# Fitting a minibinder to the recombinase domain of XerD

The surface covered by this 90-residue minibinder spanned several helices, short stretches of strand and the loops beside them, mixing hydrophobic patches with charged side chains. It belonged to the Tyr recombinase domain of the tyrosine recombinase XerD from Corynebacterium glutamicum.

Target sequence: HLPDTLSINEVALLIDAIPHSDIATPVDLRDRALVELLYGTGARISEAIGLAVDDVSEMPEVLRITGKGSKQRIVPFGSMAQQAVREYLVRARPALSKGKSHALFLNQRGGPLSRQSAWAVLKKTVERAGLDKDISPHTLRHSFATHLLEGGADVRVVQELLGHSSVTTTQIYTHITADSLREVWR

Starting binder sequence: SKEEALLAYFKETTRLFQNFVVGIVSQDKKYSEEELREALKKEADKLLADNPERIKRYGISKEEANRLFEIAKAVIQHWLLYMSAMKARQ

Predicted structure:
Amino acid sequence: HLPDTLSINEVALLIDAIPHSDIATPVDLRDRALVELLYGTGARISEAIGLAVDDVSEMPEVLRITGKGSKQRIVPFGSMAQQAVREYLVRARPALSKGKSHALFLNQRGGPLSRQSAWAVLKKTVERAGLDKDISPHTLRHSFATHLLEGGADVRVVQELLGHSSVTTTQIYTHITADSLREVWR
Amino acid sequence: SKEEALLAYFKETTRLFQNFVVGIVSQDKKYSEEELREALKKEADKLLADNPERIKRYGISKEEANRLFEIAKAVIQHWLLYMSAMKARQ
Repeated sequence: HLPDTLSINEVALLIDAIPHSDIATPVDLRDRALVELLYGTGARISEAIGLAVDDVSEMPEVLRITGKGSKQRIVPFGSMAQQAVREYLVRARPALSKGKSHALFLNQRGGPLSRQSAWAVLKKTVERAGLDKDISPHTLRHSFATHLLEGGADVRVVQELLGHSSVTTTQIYTHITADSLREVWR
Repeated sequence: SKEEALLAYFKETTRLFQNFVVGIVSQDKKYSEEELREALKKEADKLLADNPERIKRYGISKEEANRLFEIAKAVIQHWLLYMSAMKARQ
């Protein structure tokens, strides 16, 4: 099985499809921050929605992500994701907040954004971008991993960033990337 | 603590790479993927040349520093390509 991934240009289309600047609603700014964070860090949806404001409020150069089994990993927190998160925190989150939740990403009632809602955001964004692609809750994370491997990253580095203890998932990405490149160059 | 020193080194390394990426992306010229990879390689080599002094300053091992450096480099290459693609769409 080949995991579903988006190319870098398809991710760019995905992000561009989310309204930005003056016409963005609070939900648009949240959705942009969520998508940018997922792609920029390789986080699982469950990990991203588990972040608190305090995890990001100083816009640290690196972000601590808590995964399965309460294991933590440190990933770089890039300027595109930082900018989207900052804009959300300044222009959007106050409008969504009822003062009751410390969760970074809020639903429209001021509570923590659910995994199901975050997945719905991804599906809606792909549809809005006009991408005729079968996607999964892990598509941006798979794209992140694939793009790092295509960039020449060491397999062990990608495993560390994904929080994998198993080599199997990274081997699938490596296999897909290598086979695809060989076929292109034939 | 040792953990704080590793985190500080990682934060600094990431910041240095991110400054490089922003510098590339804010220029008026378009770079090919090959040019971007070569530019990153040159910047990584430059940062590595300073690494013995940074390792000494933070009091961390060379092995730990090299691991964190490679992680930062891998993610920064990804961001460089992504930010360049976003700029090309403007």

The binder's first helix lay against the target's strands and loops around Val62 and Pro76, while its third helix stretched from the target's Glu160 to Asp16. Every structure and outcome described here was computed, and none was measured. In each round, a script made one or two changes to the current lead, the best design up to that point.

## Round 1: leucine 7 to glutamate

Changing leucine 7 to glutamate was predicted to be harmless. In the first helix, Leu7 had only grazed the target's Val62, Arg64 and Ile74. Glutamate formed a salt bridge with Arg64 and rested against Ile74, but the cost of desolvating the charges may have offset their attraction. The starting design remained the current lead.

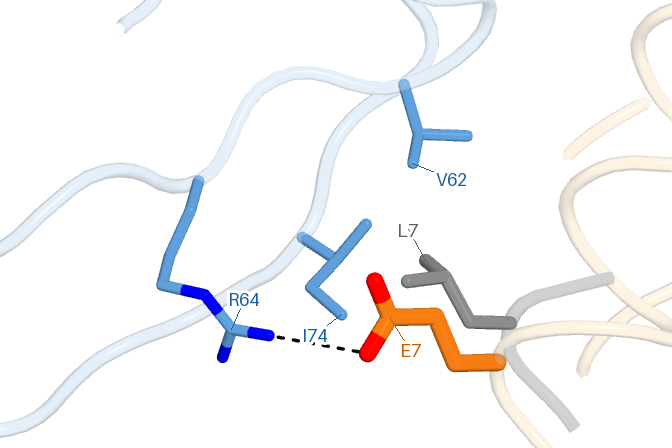
Leucine 7 (gray) changed to glutamate (orange), with the target's Val62, Arg64 and Ile74 in blue. Only one of the repeated predictions is pictured each time, with dashes for its possible hydrogen bonds; the text counts only contacts that most of the models share.

## Round 2: glutamine 18 to valine

Glutamine 18 to valine brought a large predicted loss and was discarded. Gln18 had reached from the first helix to the target's Ser79, whereas valine made no lasting contact. The short, branched side chain probably could not span the gap.

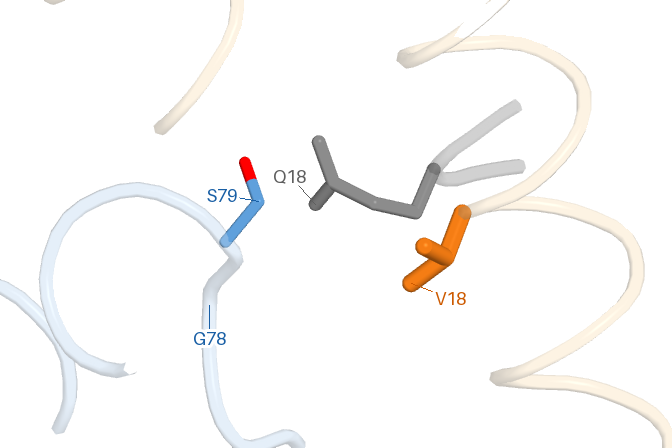
Glutamine 18 to valine, beside the target's Gly78 and Ser79.

## Round 3: tryptophan 79 to asparagine and methionine 86 to arginine

Together, tryptophan 79 to asparagine and methionine 86 to arginine were predicted to be helpful, and both third-helix changes entered the current lead. Trp79 had hydrogen-bonded to the backbone of the target's Gly40 and covered Pro76, Phe77 and Gly78; asparagine instead hydrogen-bonded to the target's Ser79. Arg86 kept methionine's contacts with the target's Ala12, Ile15 and Met80 and added a salt bridge to Glu36, although it approached the like-charged Arg32. Arginine's long stem and charged tip plausibly suited this mixed patch, but neither change was tested alone.

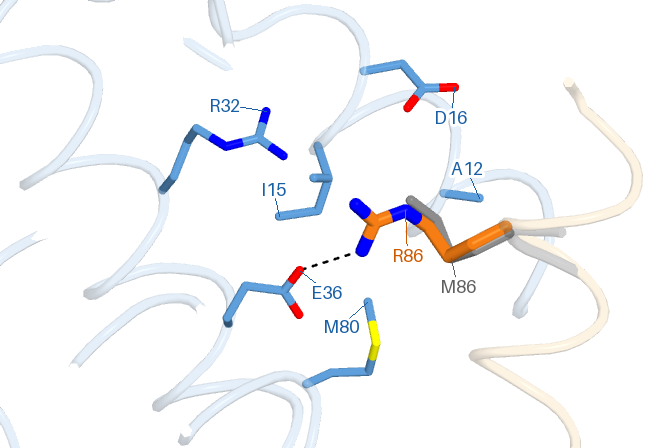
Methionine 86 to arginine, among the target's Ala12, Ile15, Arg32, Glu36 and Met80.

## Round 4: alanine 74 to methionine and arginine 86 to leucine

Alanine 74 to methionine with arginine 86 to leucine was predicted to be severely damaging. In the third helix, Ala74 had skimmed the target's Leu148, Ala153 and Val157, and methionine settled against Ala153. Leu86 retained the target's Ala12 and Met80 but lost Ile15 and the Glu36 salt bridge. Those losses or crowding at position 74 could have been responsible, and the pair was dropped.

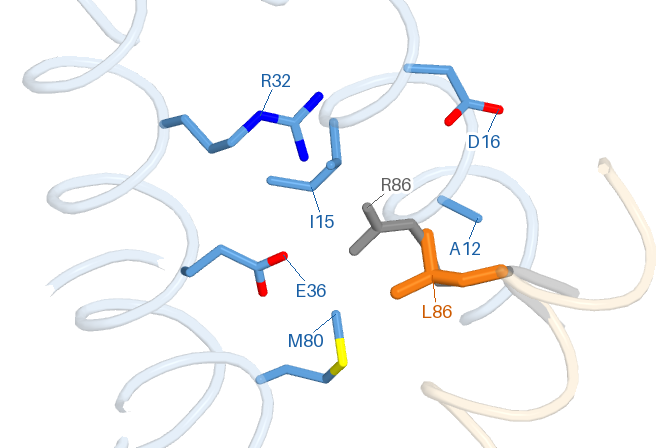
Arginine 86 to leucine, with the target's Ala12, Ile15, Glu36 and Met80.

## Round 5: lysine 11 to glutamine

Lysine 11 to glutamine was predicted to be tolerated, leaving the current lead in place. From the first helix, Lys11 had touched the target's Glu61 and Val62. Glutamine kept only Val62, suggesting that lysine's contact with Glu61 contributed little.

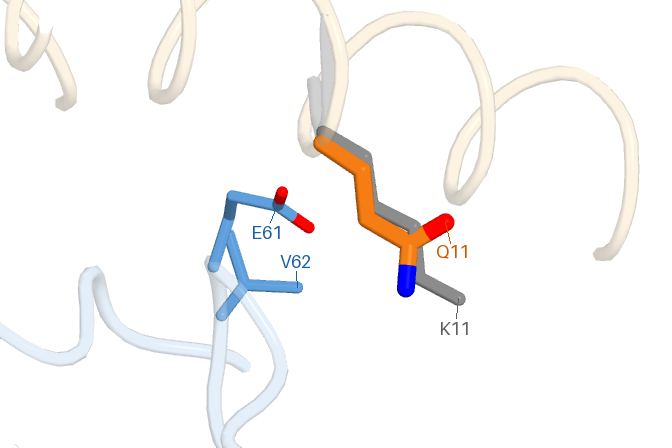
Lysine 11 to glutamine, facing the target's Glu61 and Val62.

## Round 6: arginine 67 to tyrosine

Arginine 67 to tyrosine was expected to reduce affinity and was not kept. Arg67, in the third helix, had lain against the target's Glu160. Tyrosine preserved that contact and added a hydrogen bond, while the binder's Ile71 parted from the target's Pro76. These contacts did not clearly explain the result.

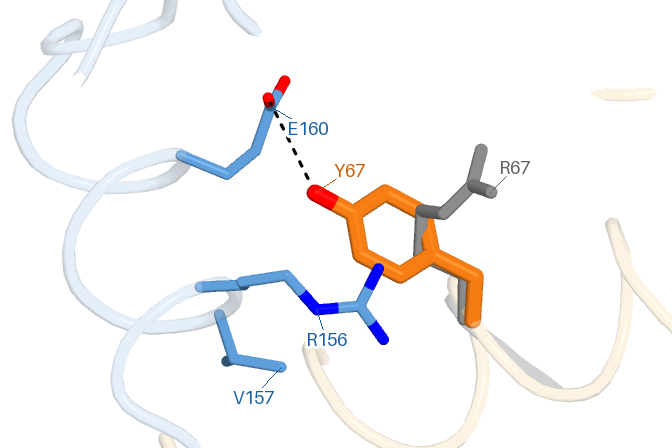
Arginine 67 to tyrosine, near the target's Arg156, Val157 and Glu160.

## Round 7: phenylalanine 10 to valine

Phenylalanine 10 to valine was predicted to be very harmful. The first helix's Phe10 ring had spread over the target's Val62, Ile74 and Pro76, but valine reached only Val62. Hydrophobic character without sufficient size was apparently not enough for this patch, and phenylalanine stayed.

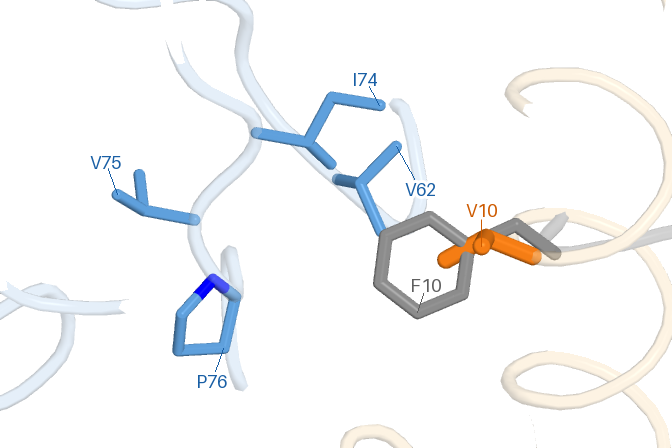
Phenylalanine 10 to valine, with the target's Val62, Ile74, Val75 and Pro76.

## Round 8: histidine 78 to phenylalanine

Histidine 78 to phenylalanine left predicted affinity about level and was not adopted. In the third helix, His78 had nestled among the target's Tyr39, Phe144, His147 and Leu148, hydrogen-bonding to Tyr39. Phenylalanine lost the bond, kept those neighbours and added Gly40. Elsewhere, the binder's Ile71 and Asn79 let go of the target's Pro76 and Ser79, respectively. Extra nonpolar packing may have balanced these losses.

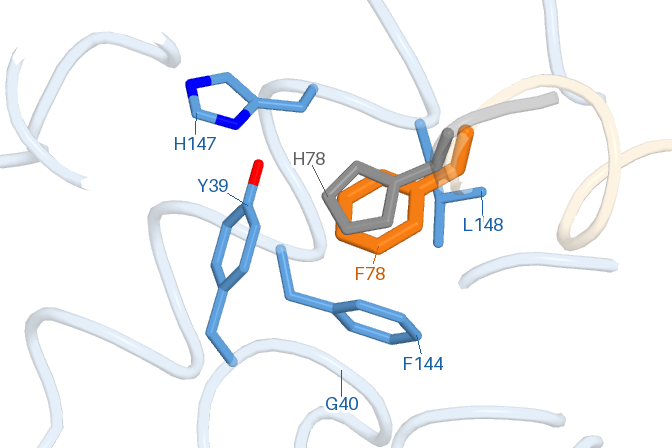
Histidine 78 to phenylalanine, among the target's Tyr39, Gly40, Phe144, His147 and Leu148.

## Round 9: arginine 67 to asparagine

Changing arginine 67 to asparagine was predicted to be harmless, and the current lead stood. A hydrogen bond replaced arginine's packing against the target's Glu160. Positive charge therefore seemed dispensable here, and tyrosine's earlier difficulty may have come from its rigid bulk.

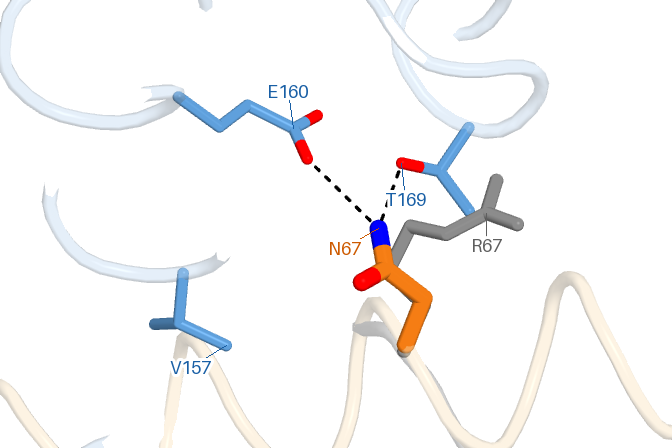
Arginine 67 to asparagine, near the target's Val157, Glu160 and Thr169.

## Round 10: tyrosine 82 to glutamate

Tyrosine 82 to glutamate was expected to reduce affinity sharply and was rejected. The third helix's Tyr82 had contacted the target's Ile8, Val11, Glu36, Tyr39 and Met80, with a hydrogen bond to Glu36. Glutamate packed only against Tyr39 and Met80 and placed a negative charge near Glu36, probably adding repulsion to the loss of buried surface.

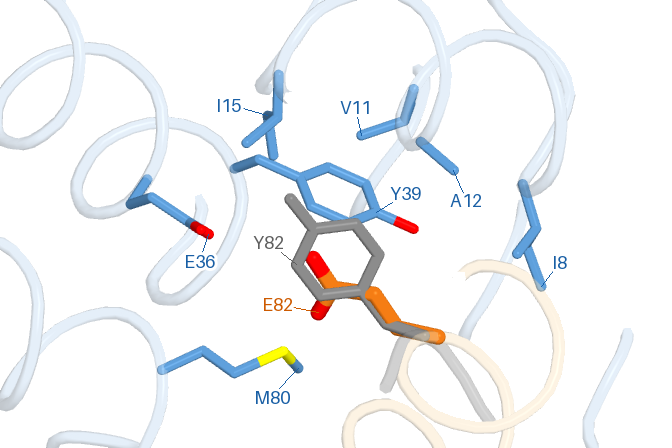
Tyrosine 82 to glutamate, among the target's Ile8, Val11, Glu36, Tyr39 and Met80.

## Round 11: phenylalanine 10 to asparagine and glutamate 70 to phenylalanine

Combining phenylalanine 10 to asparagine with glutamate 70 to phenylalanine gave a large predicted loss, and neither was retained. The binder shifted: Asn10 left the hydrophobic patch and merely brushed the target's Ile172 and Ile176, while its first-helix neighbours lost contacts with Glu61 and Val62. In the third helix, position 70 went from grazing the target's Val157 to grazing Gly151, Gly152 and Ala153. Round 7 made the missing Phe10 a likely cause, though position 70 could have contributed.

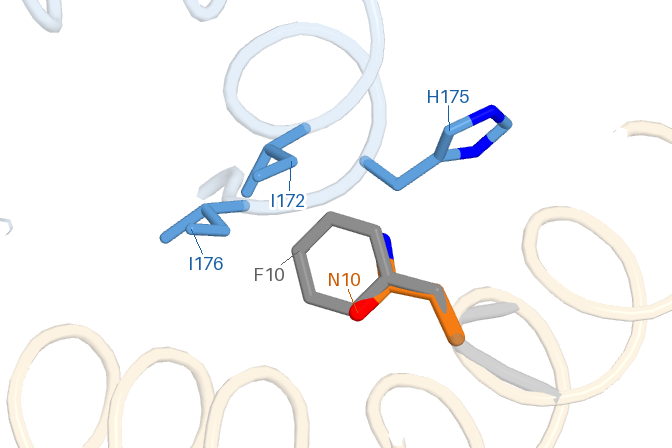
Phenylalanine 10 to asparagine, with the old binder laid onto the new pose near the target's Ile172, His175 and Ile176.

## Round 12: lysine 11 to asparagine and isoleucine 71 to tyrosine

Lysine 11 to asparagine plus isoleucine 71 to tyrosine was predicted to be highly damaging and was set aside. Asn11 kept the target's Val62 but lost Glu61. The third helix's Ile71 had fitted against the target's Pro76, Val157, Glu160 and Leu161; tyrosine exchanged Glu160 for Ile74, hydrogen-bonding to its backbone. The binder's Thr14 and Asn79 also lost contacts. The larger ring may have disturbed the fit, but its effect was not isolated.

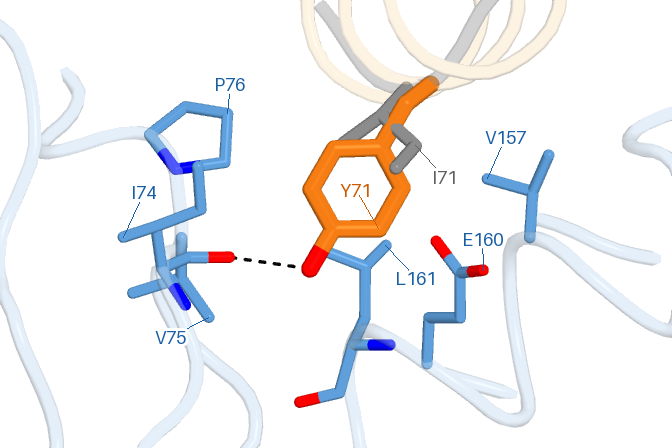
Isoleucine 71 to tyrosine, with the target's Ile74, Pro76, Val157, Glu160 and Leu161.

## Round 13: valine 75 to alanine

Valine 75 to alanine was predicted to be tolerated, without displacing the current lead. The smaller third-helix residue still met the target's Pro76 but no longer reached Leu161, and the binder's Ile71 lost Pro76. Neither lost contact appeared essential.

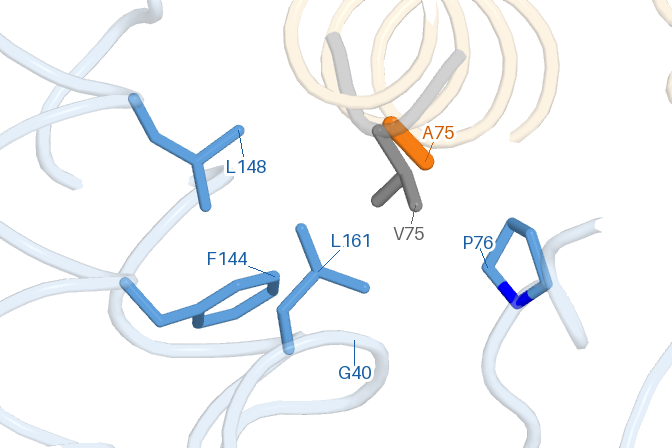
Valine 75 to alanine, near the target's Pro76, Phe144 and Leu161.

## Round 14: phenylalanine 10 to glutamate and tyrosine 82 to lysine

Phenylalanine 10 to glutamate with tyrosine 82 to lysine produced a large predicted loss and was abandoned. The binder could not be placed reliably, so its new contacts were unknown. Both rings had covered hydrophobic target residues, for which charged side chains were presumably poor partners.

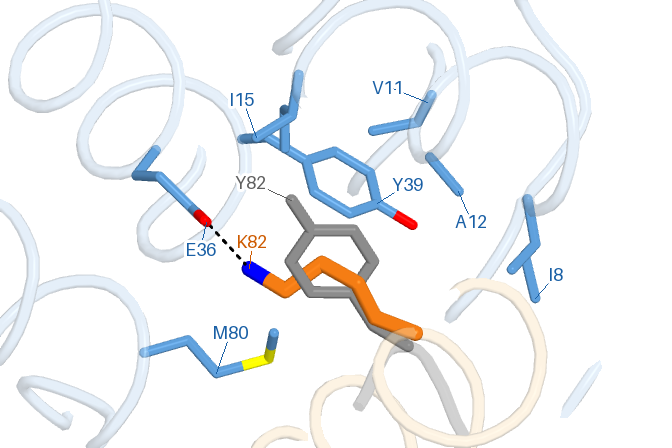
Tyrosine 82 to lysine, with the target's Ile8, Val11, Glu36, Tyr39 and Met80.

## Round 15: lysine 11 to histidine and arginine 89 to isoleucine

Lysine 11 to histidine and arginine 89 to isoleucine were jointly predicted to be harmless, and the current lead was unchanged. His11 added the target's Met59 and Pro60 and a hydrogen bond to the Glu61 backbone. At the end of the third helix, Ile89 still touched the target's Ala12, Leu13 and Asp16 but gave up the Asp16 salt bridge. The binder's Arg15 also lost its bridge to the target's Glu61. Broader first-helix packing may have compensated.

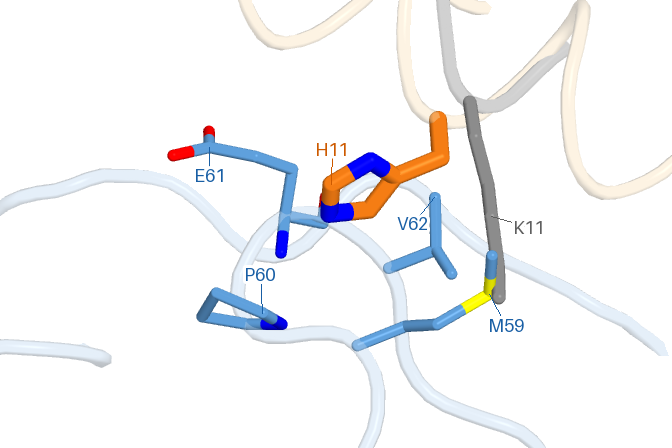
Lysine 11 to histidine, beside the target's Met59, Pro60, Glu61 and Val62.

## Round 16: histidine 78 to isoleucine

Histidine 78 to isoleucine was expected to enhance affinity and joined the current lead. Isoleucine kept the target's Tyr39, His147 and Leu148 while losing Phe144 and the hydrogen bond to Tyr39. The binder's Tyr82 gained the target's Ala12, and Arg86 a salt bridge to Asp16, although Asn79 lost its bond to Ser79. Since phenylalanine had brought no predicted gain, a compact, branched shape may have mattered more than hydrophobicity alone, letting the helix settle.

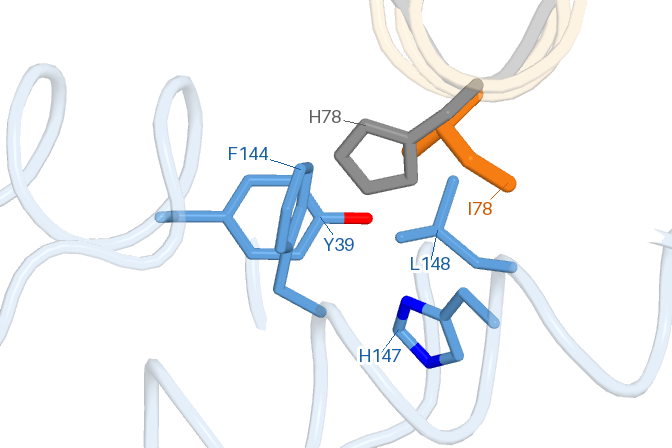
Histidine 78 to isoleucine, among the target's Tyr39, Phe144, His147 and Leu148.

## Round 17: lysine 11 to tyrosine and alanine 74 to valine

Pairing lysine 11 to tyrosine with alanine 74 to valine was predicted to be very harmful, and both were dropped. Tyr11 traded the target's Val62 for Pro60. Val74 pressed on the target's Leu148 and Ala153, which alanine had only skimmed, and the binder's Ile78 lost the target's Tyr39. As in round 4, bulk at position 74 may have hindered a close fit, but a second change again obscured the cause.

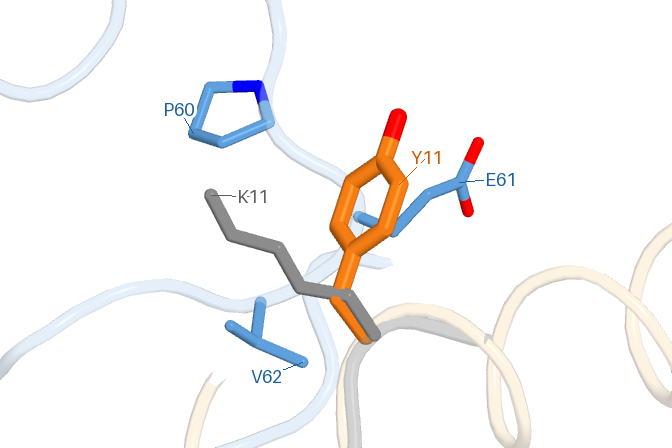
Lysine 11 to tyrosine, beside the target's Pro60, Glu61 and Val62.

## Round 18: lysine 11 to glutamine

Lysine 11 to glutamine, now alongside Ile78, again gave neither a predicted gain nor a loss and was not adopted. Glutamine kept the target's Val62 and released Glu61. The binder's Phe10 gained the target's Val75 while Thr14 lost Val62, apparently minor adjustments.

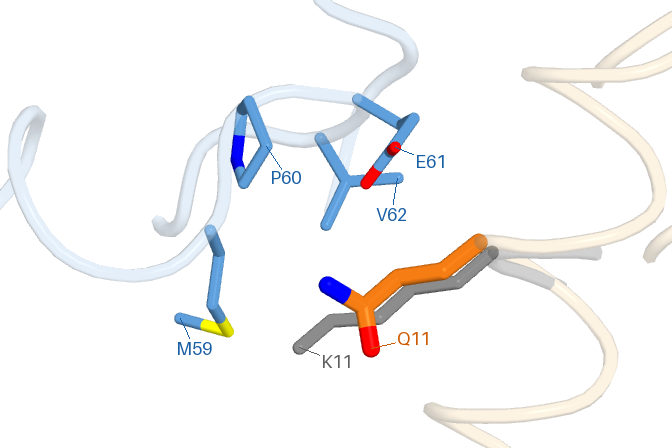
Lysine 11 to glutamine, with the target's Met59, Pro60, Glu61 and Val62.

## The final design

The best design carried tryptophan 79 to asparagine, methionine 86 to arginine and histidine 78 to isoleucine. It represented a large predicted gain over the start, and its interface was modelled with confidence.

Final binder sequence: SKEEALLAYFKETTRLFQNFVVGIVSQDKKYSEEELREALKKEADKLLADNPERIKRYGISKEEANRLFEIAKAVIQINLLYMSARKARQ

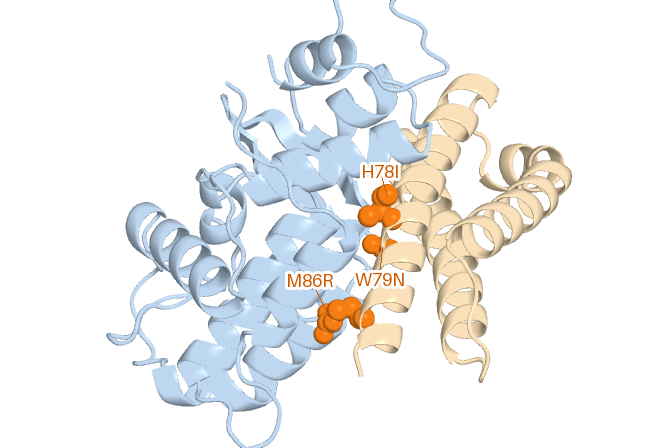
The final complex, with the target pale blue, the binder pale orange and the side chains that differ from the start as orange spheres.

## What this surface asked of a binder

The predictions favored two aromatic anchors: Phe10 across the target's Val62, Ile74 and Pro76, and Tyr82 against Ile8, Val11, Tyr39 and Met80, with a hydrogen bond to Glu36. At binder position 18 they preferred glutamine, which ultimately bonded to the backbone of the target's Phe77, over the shorter valine. At position 78, branched isoleucine outperformed both rings tested.

They also favored Asn79 and Arg86 as a pair. In the final model, Arg86 combined nonpolar packing with salt bridges to the target's Asp16 and Glu36, whereas Asn79 made no steady contact. Other binder positions allowed some freedom, accepting glutamate at 7, glutamine at 11, asparagine at 67 and alanine at 75.

The predictions argued against shrinking or charging the aromatic anchors, and against tyrosine at 67. More tentatively, because the evidence came from paired changes, they favored keeping the binder's Ile71 and Ala74 over bulkier replacements.